# Minibinder variants against SsrA-binding protein

The target is bacterial SsrA-binding protein: MGSERKPIPHGCAVEDDVKILARNRRARHDYAIEEDFEAGIALEGSEVKSIRAGHASIAEAYVRVSEGGAWVVGMHVARYKPAGAFQPDETRSRRLLLHEREIRVLAVGVERRGMTIIPLELYLRGKLVKLRIGLGRGKRQYDKRQELRRREDERTAQRARSYRHGGDDR

The starting binder is: DEEDEDEEIDLEEAMRRAAVEIYWEADRNPRNRSIARAAFRAADAYDFDGFIDSAREFRRRTGGGSEAAREFIRLYRRWRRRQ

Computed backbone of the complex, before any changes:
Amino acid sequence: MGSERKPIPHGCAVEDDVKILARNRRARHDYAIEEDFEAGIALEGSEVKSIRAGHASIAEAYVRVSEGGAWVVGMHVARYKPAGAFQPDETRSRRLLLHEREIRVLAVGVERRGMTIIPLELYLRGKLVKLRIGLGRGKRQYDKRQELRRREDERTAQRARSYRHGGDDR
Amino acid sequence: DEEDEDEEIDLEEAMRRAAVEIYWEADRNPRNRSIARAAFRAADAYDFDGFIDSAREFRRRTGGGSEAAREFIRLYRRWRRRQ
């Protein structure tokens, strides 16, 4: 059951002509993306209207995963003016639609492989708003920081071990 | 026309949100995996006609305890009349 990790092949069933609504250009600059996934998003009707009009940003967004699912955090969707005042917060966290197997791959990537889950593109496939998310590693500064932190972690681990070993009751 | 289109978007997104809730409820129990897969497809592709029988079955299996299933079935009746 857990040995099959190939998610749904995304490219085989996807039309060449999806409509890109927003990109996270910083993510593609800062991270080497090793795997990506297409996620659905649970949205209010007003948010769909605003996103289709191009009034959304994923530039500061990130993804969290848990046993209860996955969420995009920090995605901005402008209020849809014709819908009036009763609309959701522009930066509310939004639940993603992903298969359980995909959530497990994402969780392993973060927990065991030190990777980050980054929103890459927001787009329409047909009528559906989709979010492409990637598992990635930092390119230059992450590599330098990891090397320096490994050297310091060896020395600090003994101090942090006594702090964390005594301080963490869970 | 525009008002009708806006109302249809609101209705369809409410149905998708209900299908997402059914997906997470059904996915907890391996006996409901086929229902969970149908819910995923409804939310992921607007396949509400393909999902309605599964939503009704899930309502029966939960003894009417799934608010999301009741909501989906109610919204589906409204959505179908508009088609």

All structures here are computed models, and every effect on binding is predicted by scoring them rather than measured.

## 1. p.Asp6Asn

Binder Asp6, early in helix 1, rests against target Lys49 and shares a backbone hydrogen bond with it. With asparagine here, the variant is far inferior by the score, so the start remains the working design. The binder cannot be placed reliably, possibly because the neutral amide gives up an attraction to the lysine.

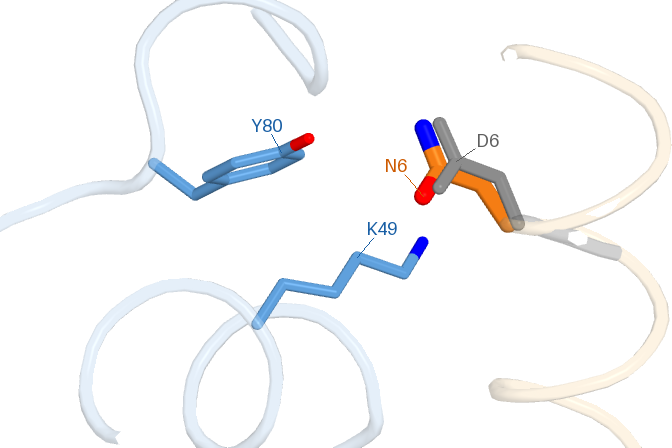
p.Asp6Asn laid onto the earlier pose, with the old side chain gray, the new one orange, and target Lys49 and Tyr80 blue. Here and below, any dashes link polar atoms that lie close in one sampled model; the text goes by what most predictions agree on, which may be fewer bonds.

## 2. p.Arg17Tyr

Tyrosine replaces binder Arg17, which lies against target Leu43 and Glu44, hydrogen bonding to the backbone of the first and forming a salt bridge with the second. By the score, the result is far inferior to the working design. No dependable pose emerges; losing the positive charge beside target Glu44 is a likely cause.

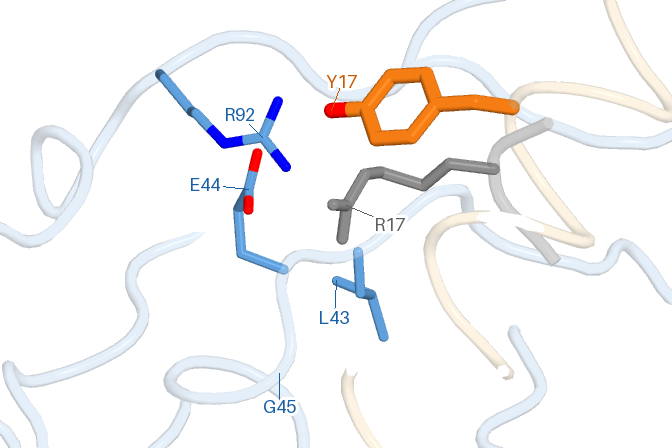
p.Arg17Tyr overlaid on the earlier pose, with target Leu43, Glu44, Gly45 and Arg92.

## 3. p.Asp6Gln

Binder Asp6, the neighbor of target Lys49, now becomes the longer glutamine. This variant is far inferior by the score, and its placement is uncertain. Amides of two lengths fare alike, which suggests that the negative charge matters here.

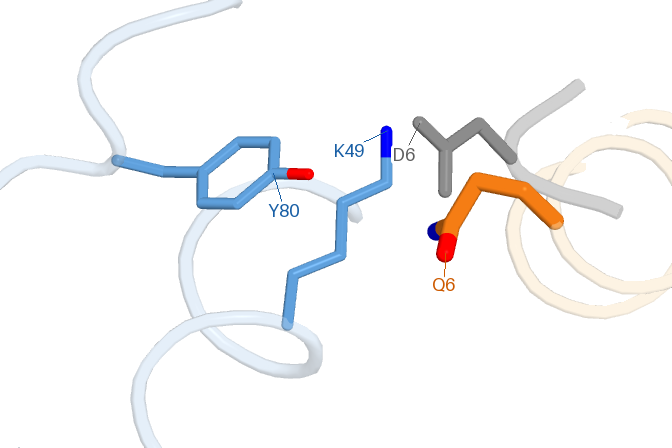
p.Asp6Gln beside target Lys49 and Tyr80.

## 4. p.Trp24Tyr/p.Asp27Arg

Further along helix 1, binder Trp24 contacts target Gly69, Arg95 and Ile103, while binder Asp27 sits near the like-charged target Glu100. Changing them to tyrosine and arginine gives a design far inferior by the score. Reversing the charge seems chemically sensible, but without a trustworthy pose the result goes unexplained, and neither change can be blamed alone.

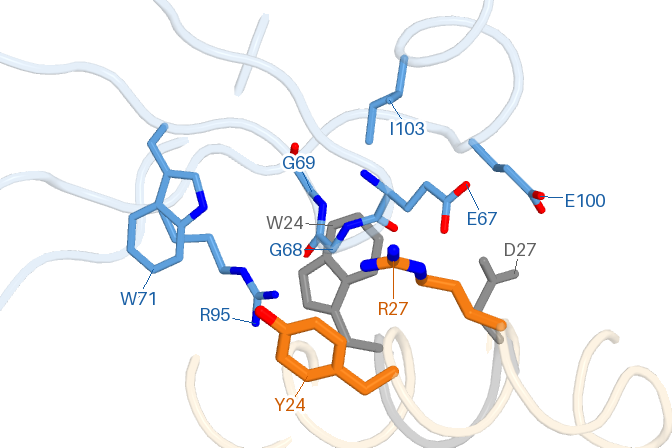
p.Trp24Tyr/p.Asp27Arg on the earlier pose, with target Glu67, Gly68, Gly69, Trp71, Arg95, Glu100 and Ile103.

## 5. p.Glu12Leu

Leucine takes the place of binder Glu12, which forms a salt bridge with target Lys127. The variant proves far inferior by the score and has no reliable modelled position. A hydrocarbon side chain cannot pair with lysine's charge, which probably accounts for the drop.

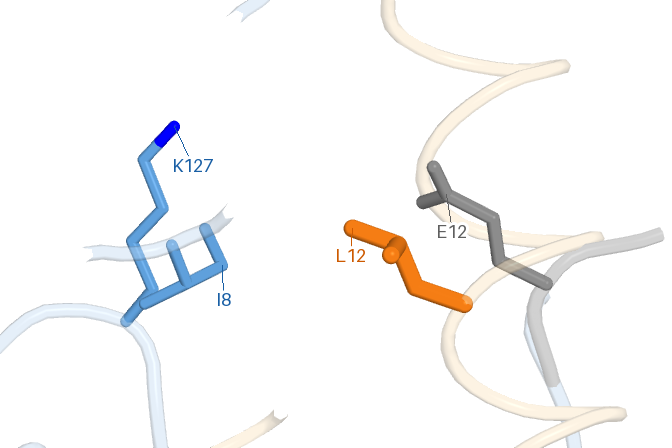
p.Glu12Leu with target Ile8 and Lys127.

## 6. p.Ile9Val

Binder Ile9 nestles against Val48 and Lys49 on a target helix, and valine shortens it by one carbon. By the score, this is far inferior to the working design, still the starting sequence. The new contacts are uncertain, but isoleucine's extra reach may be needed to meet that helix.

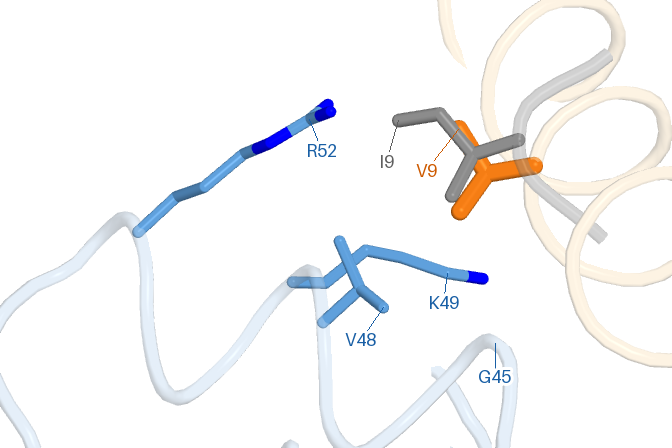
p.Ile9Val with target Gly45, Val48, Lys49 and Arg52.

## 7. p.Glu13Ala/p.Trp24Tyr

Two binder side chains shrink: Glu13, which presses on target Gly45 and Val48, and Trp24, which covers target Gly69, Arg95 and Ile103. The pair is far superior by the score, and both changes enter the working design.

Binder Ala13 only grazes target Leu43, Glu44, Gly45 and Val48. Binder Tyr24 keeps the tryptophan's packing partners and adds hydrogen bonds to the backbone of target Leu96 and Leu98, while binder Val20 now meets target Leu97. Less bulk may let helix 1 settle more snugly. Neither change is tested alone, and tyrosine also appears in variant 4, so any benefit from it may depend on its neighbors.

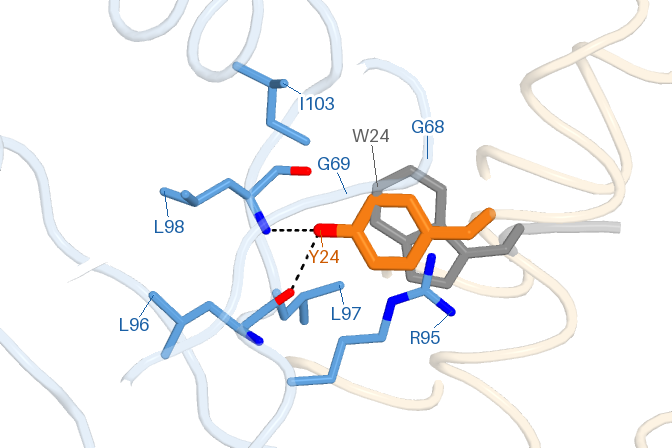
p.Trp24Tyr among target Gly68, Gly69, Arg95, Leu96, Leu97, Leu98 and Ile103.

## 8. p.Asp27Arg

Binder Asp27 now touches target Glu100, putting two negative charges together. Arginine in its place is superior by the score and is carried forward. It forms a salt bridge with target Glu100 and a hydrogen bond to the backbone of target Glu67, plausibly turning repulsion into attraction. This design differs from variant 4 only by binder Ala13, so the alanine matters greatly in this combination.

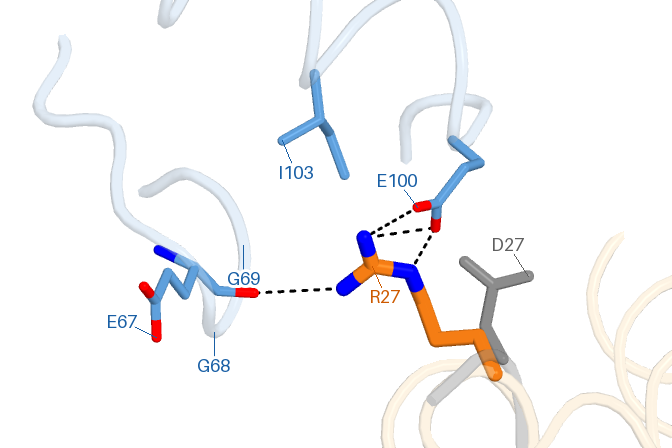
p.Asp27Arg with target Glu67, Gly68, Gly69, Glu100 and Ile103.

## 9. p.Tyr23His/p.Tyr46Asp

Binder Tyr23 lies on target Leu97 and Leu98 and hydrogen bonds to the target backbone at Leu98 and Glu100. Tyr46, in a binder loop, leans on target Lys127 and Leu128. Substituting histidine and aspartate leaves the variant far inferior by the score, with no convincing pose. Both changes reduce nonpolar surface next to target leucines, and either could be responsible.

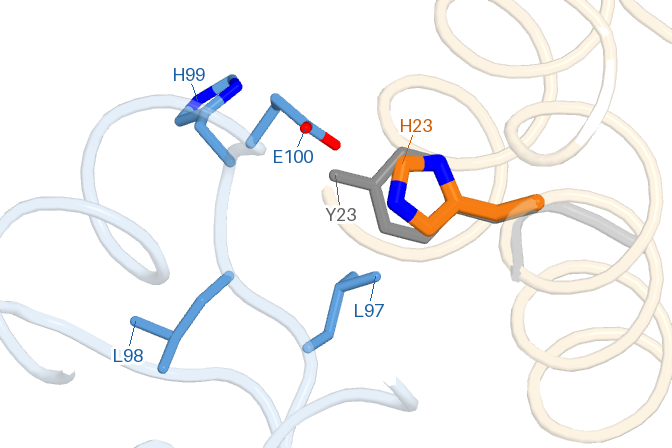
p.Tyr23His superimposed on the earlier pose, with target Leu97, Leu98, His99 and Glu100.

## 10. p.Arg17Gln/p.Phe40Tyr

Binder Arg17 runs along target Ala42, Leu43 and Glu44, pairing with the glutamate, and Phe40 on binder helix 2 contacts target Leu97, Leu98 and His99. The combination of glutamine and tyrosine is far inferior by the score. Its placement is unresolved. The lost salt bridge could explain this, as could a new hydroxyl in a largely nonpolar contact.

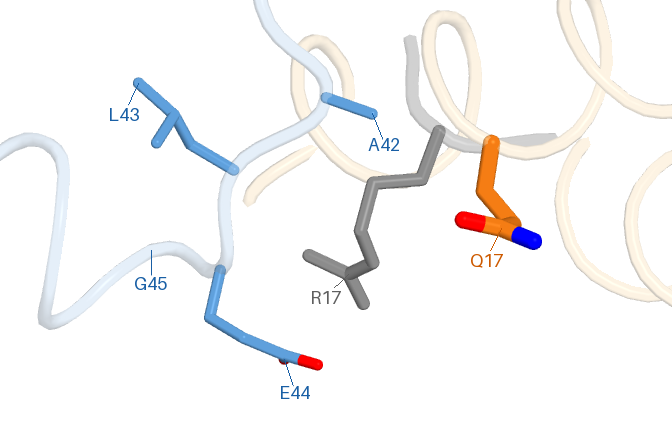
p.Arg17Gln on the earlier pose, with target Ala42, Leu43, Glu44 and Gly45.

## 11. p.Arg27Lys/p.Phe40Gln

Lysine replaces binder Arg27, which links target Glu100 and the Glu67 backbone, and glutamine replaces binder Phe40 over target Leu97, Leu98 and His99. By the score, the variant is far inferior.

Binder Lys27 retains the salt bridge but not the backbone bond. Binder Gln40 still touches target Leu97 and His99 and hydrogen bonds to the histidine, yet both it and binder Tyr23 lose their packing against target Leu98. The new polar contact apparently cannot offset these losses, though each change's share is unknown.

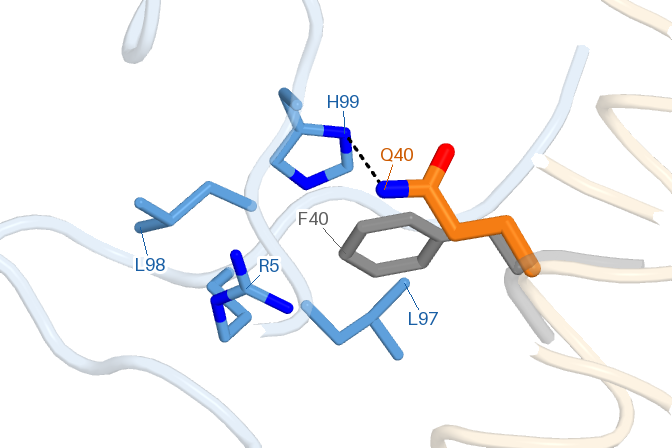
p.Phe40Gln with target Arg5, Leu97, Leu98 and His99.

## 12. p.Ala45Thr

Binder Ala45, at the end of helix 2, just brushes target Leu128. Threonine here is about level by the score, and the working design keeps alanine. The contact stays marginal, suggesting that the added hydroxyl and methyl groups find little to engage.

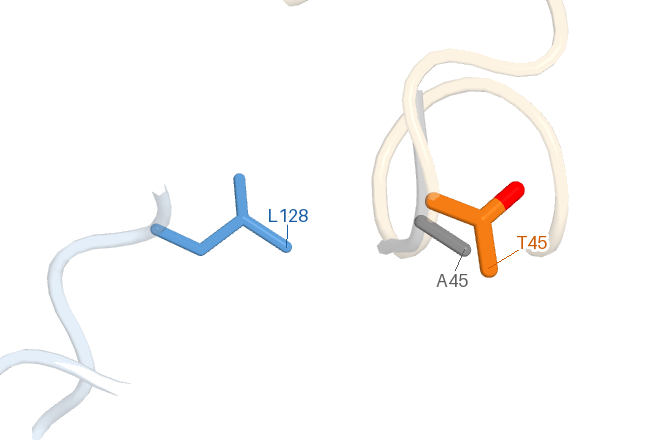
p.Ala45Thr near target Leu128.

## 13. p.Ala13Tyr/p.Arg17His

Rings replace binder Ala13, which skims the target around Gly45 and Val48, and binder Arg17, which bonds to target Leu43 and Glu44. The outcome is far inferior by the score.

Binder Tyr13 sits against target Gly45 and Val48, while binder His17 reaches only target Ala42. Elsewhere, target Lys49 loses its hydrogen bond with binder Asp6 and its packing with binder Ile9, and binder Arg16 leaves target Leu128. The tyrosine may wedge helix 1 outward, but that effect cannot be separated from the missing salt bridge.

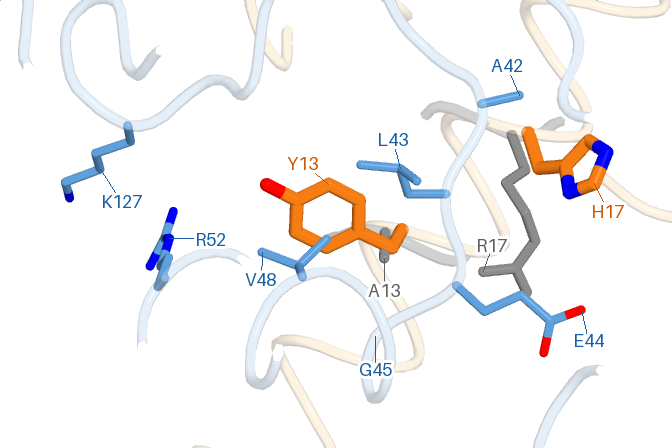
p.Ala13Tyr/p.Arg17His with target Ala42, Leu43, Glu44, Gly45, Val48, Arg52 and Lys127.

## 14. p.Asp44Glu

Asp44 on binder helix 2 forms a salt bridge with target Lys130, and glutamate extends the same charge by one carbon. This variant is far inferior by the score and cannot be positioned with confidence. Since the charge is unchanged, side-chain length or geometry is the likely issue.

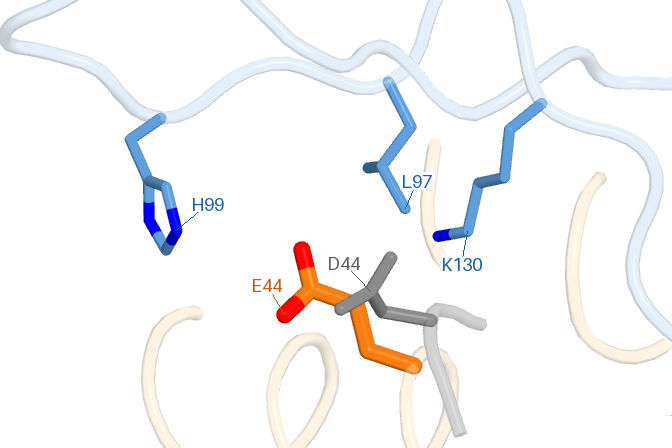
p.Asp44Glu laid onto the earlier pose, with target Leu97, His99 and Lys130.

## 15. p.Arg16Met

Binder Arg16 hydrogen bonds to the backbone of target Ile41 and touches target Leu128. Methionine is superior by the score and joins the working design.

Binder Met16 fits against target Ile41 and Ala42. Binder Ile9 also gains target Arg52 as a partner, and binder Ala43 gains target Leu97, although binder Asp44 now lies near the like-charged target Glu38. A flexible, uncharged side chain probably suits this nonpolar patch well enough to outweigh the lost hydrogen bond.

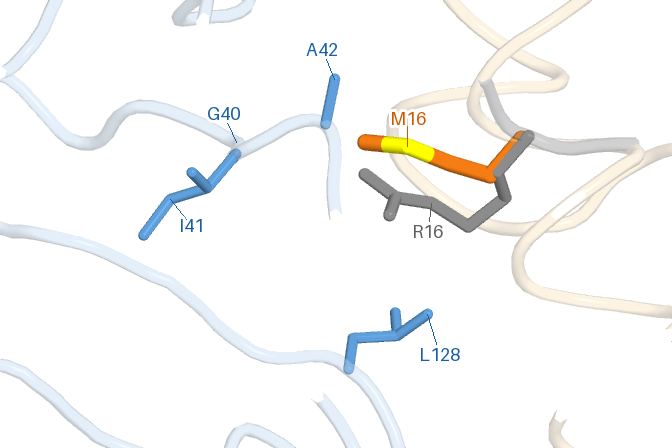
p.Arg16Met with target Gly40, Ile41, Ala42 and Leu128.

## 16. p.Ala45Met

Binder Ala45, in glancing contact with target Leu128, becomes methionine. The score puts this roughly even with the working design, so alanine stays. Even the longer side chain hardly meets the leucine, implying that this position is peripheral.

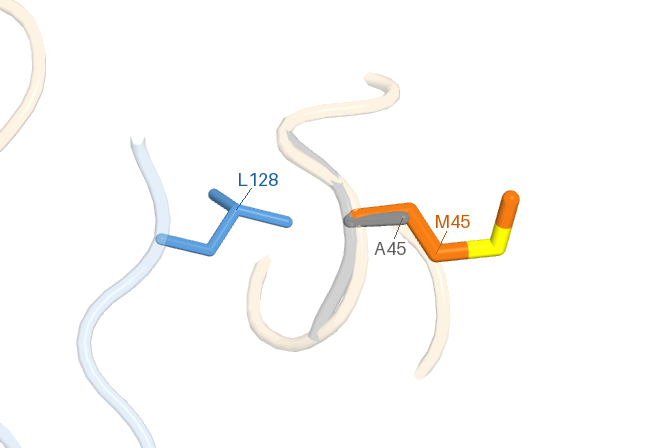
p.Ala45Met near target Leu128.

## 17. p.Glu12Asp/p.Asp44Pro

Binder Glu12 pairs with target Lys127, while binder Asp44, close to target Glu38, has a salt bridge and a backbone hydrogen bond with target Lys130. With aspartate and proline in their places, the design is far inferior by the score.

Binder Asp12 preserves its salt bridge, but binder Pro44 trades the links to target Lys130 for contact with target Leu97. Binder Met16 comes away from target Ile41 and Ala42, and binder Tyr23 stops packing against target Leu98. Proline may distort helix 2 and shift the interface, although the shorter acid could also contribute.

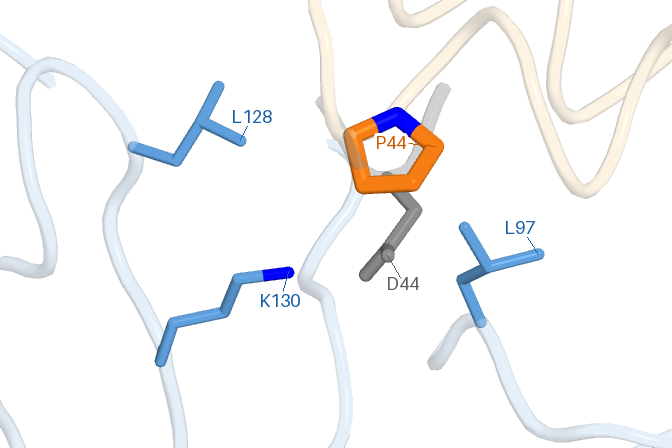
p.Asp44Pro with target Leu97, Leu128 and Lys130.

## 18. p.Arg17Lys

Binder Arg17 spans target Ala42 to Glu44, bonding to the target's Leu43 backbone and Glu44 side chain. Lysine is about equal by the score, and arginine is retained. Binder Lys17 keeps the salt bridge and the contact with target Ala42 but drops the backbone bond, while binder Asp44 is no longer close to target Glu38. Given the tyrosine, glutamine and histidine variants, positive charge seems to be the main requirement here.

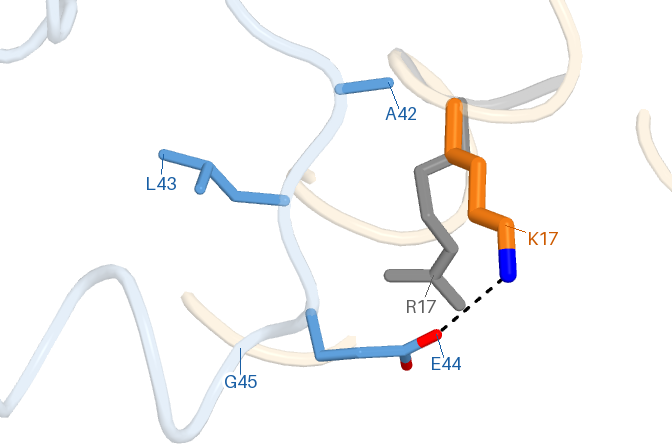
p.Arg17Lys with target Ala42, Leu43, Glu44 and Gly45.

## What the predictions favor

The best design overall is variant 15, carrying p.Glu13Ala/p.Arg16Met/p.Trp24Tyr/p.Asp27Arg. It is far superior to the start by the score, and its interface is predicted with confidence.

Its sequence is: DEEDEDEEIDLEAAMMRAAVEIYYEARRNPRNRSIARAAFRAADAYDFDGFIDSAREFRRRTGGGSEAAREFIRLYRRWRRRQ

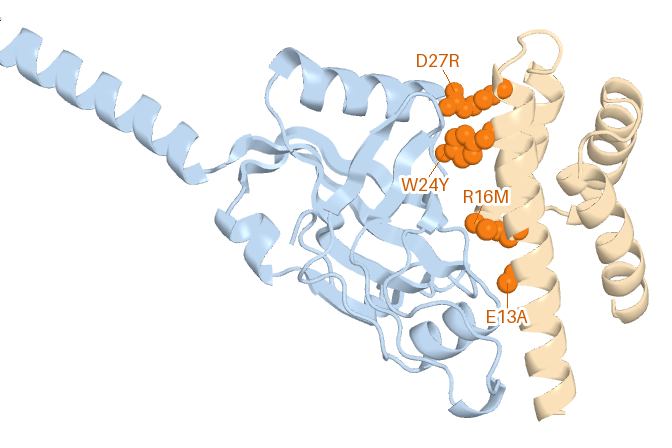
The whole final complex, with the target pale blue, the binder pale orange, and side chains that differ from the start as orange spheres.

The predictions favor a nonpolar center around target Leu97, built from binder Val20, Tyr23, Phe40 and Ala43. Binder Tyr23 and Tyr24 combine ring packing with hydrogen bonds to the target backbone. Further packing comes from binder Ile9 near target Val48, binder Met16 on target Ile41 and Ala42, and binder Tyr46 on target Lys127 and Leu128. A small side chain appears to suit binder position 13, whereas position 45 tolerates larger ones without gain.

Around this center, the models favor complementary charges: binder Asp6 and Asp10 by target Lys49, binder Glu12 by target Lys127, binder Glu21 by target Arg95, and the short binder Asp44 by target Lys130. Target Glu44 accepts arginine or lysine at binder position 17. Arginine is favored at binder position 27, where the final model keeps the bond to the target's Glu67 backbone but not the earlier salt bridge.

For predicted binding, the things to avoid in the binder are removing the charge at positions 6, 12 or 17, shortening Ile9 and lengthening Asp44. Paired changes also argue, less certainly, against bulk at position 13, proline at 44, and more polar replacements for the aromatics at 23, 40 and 46.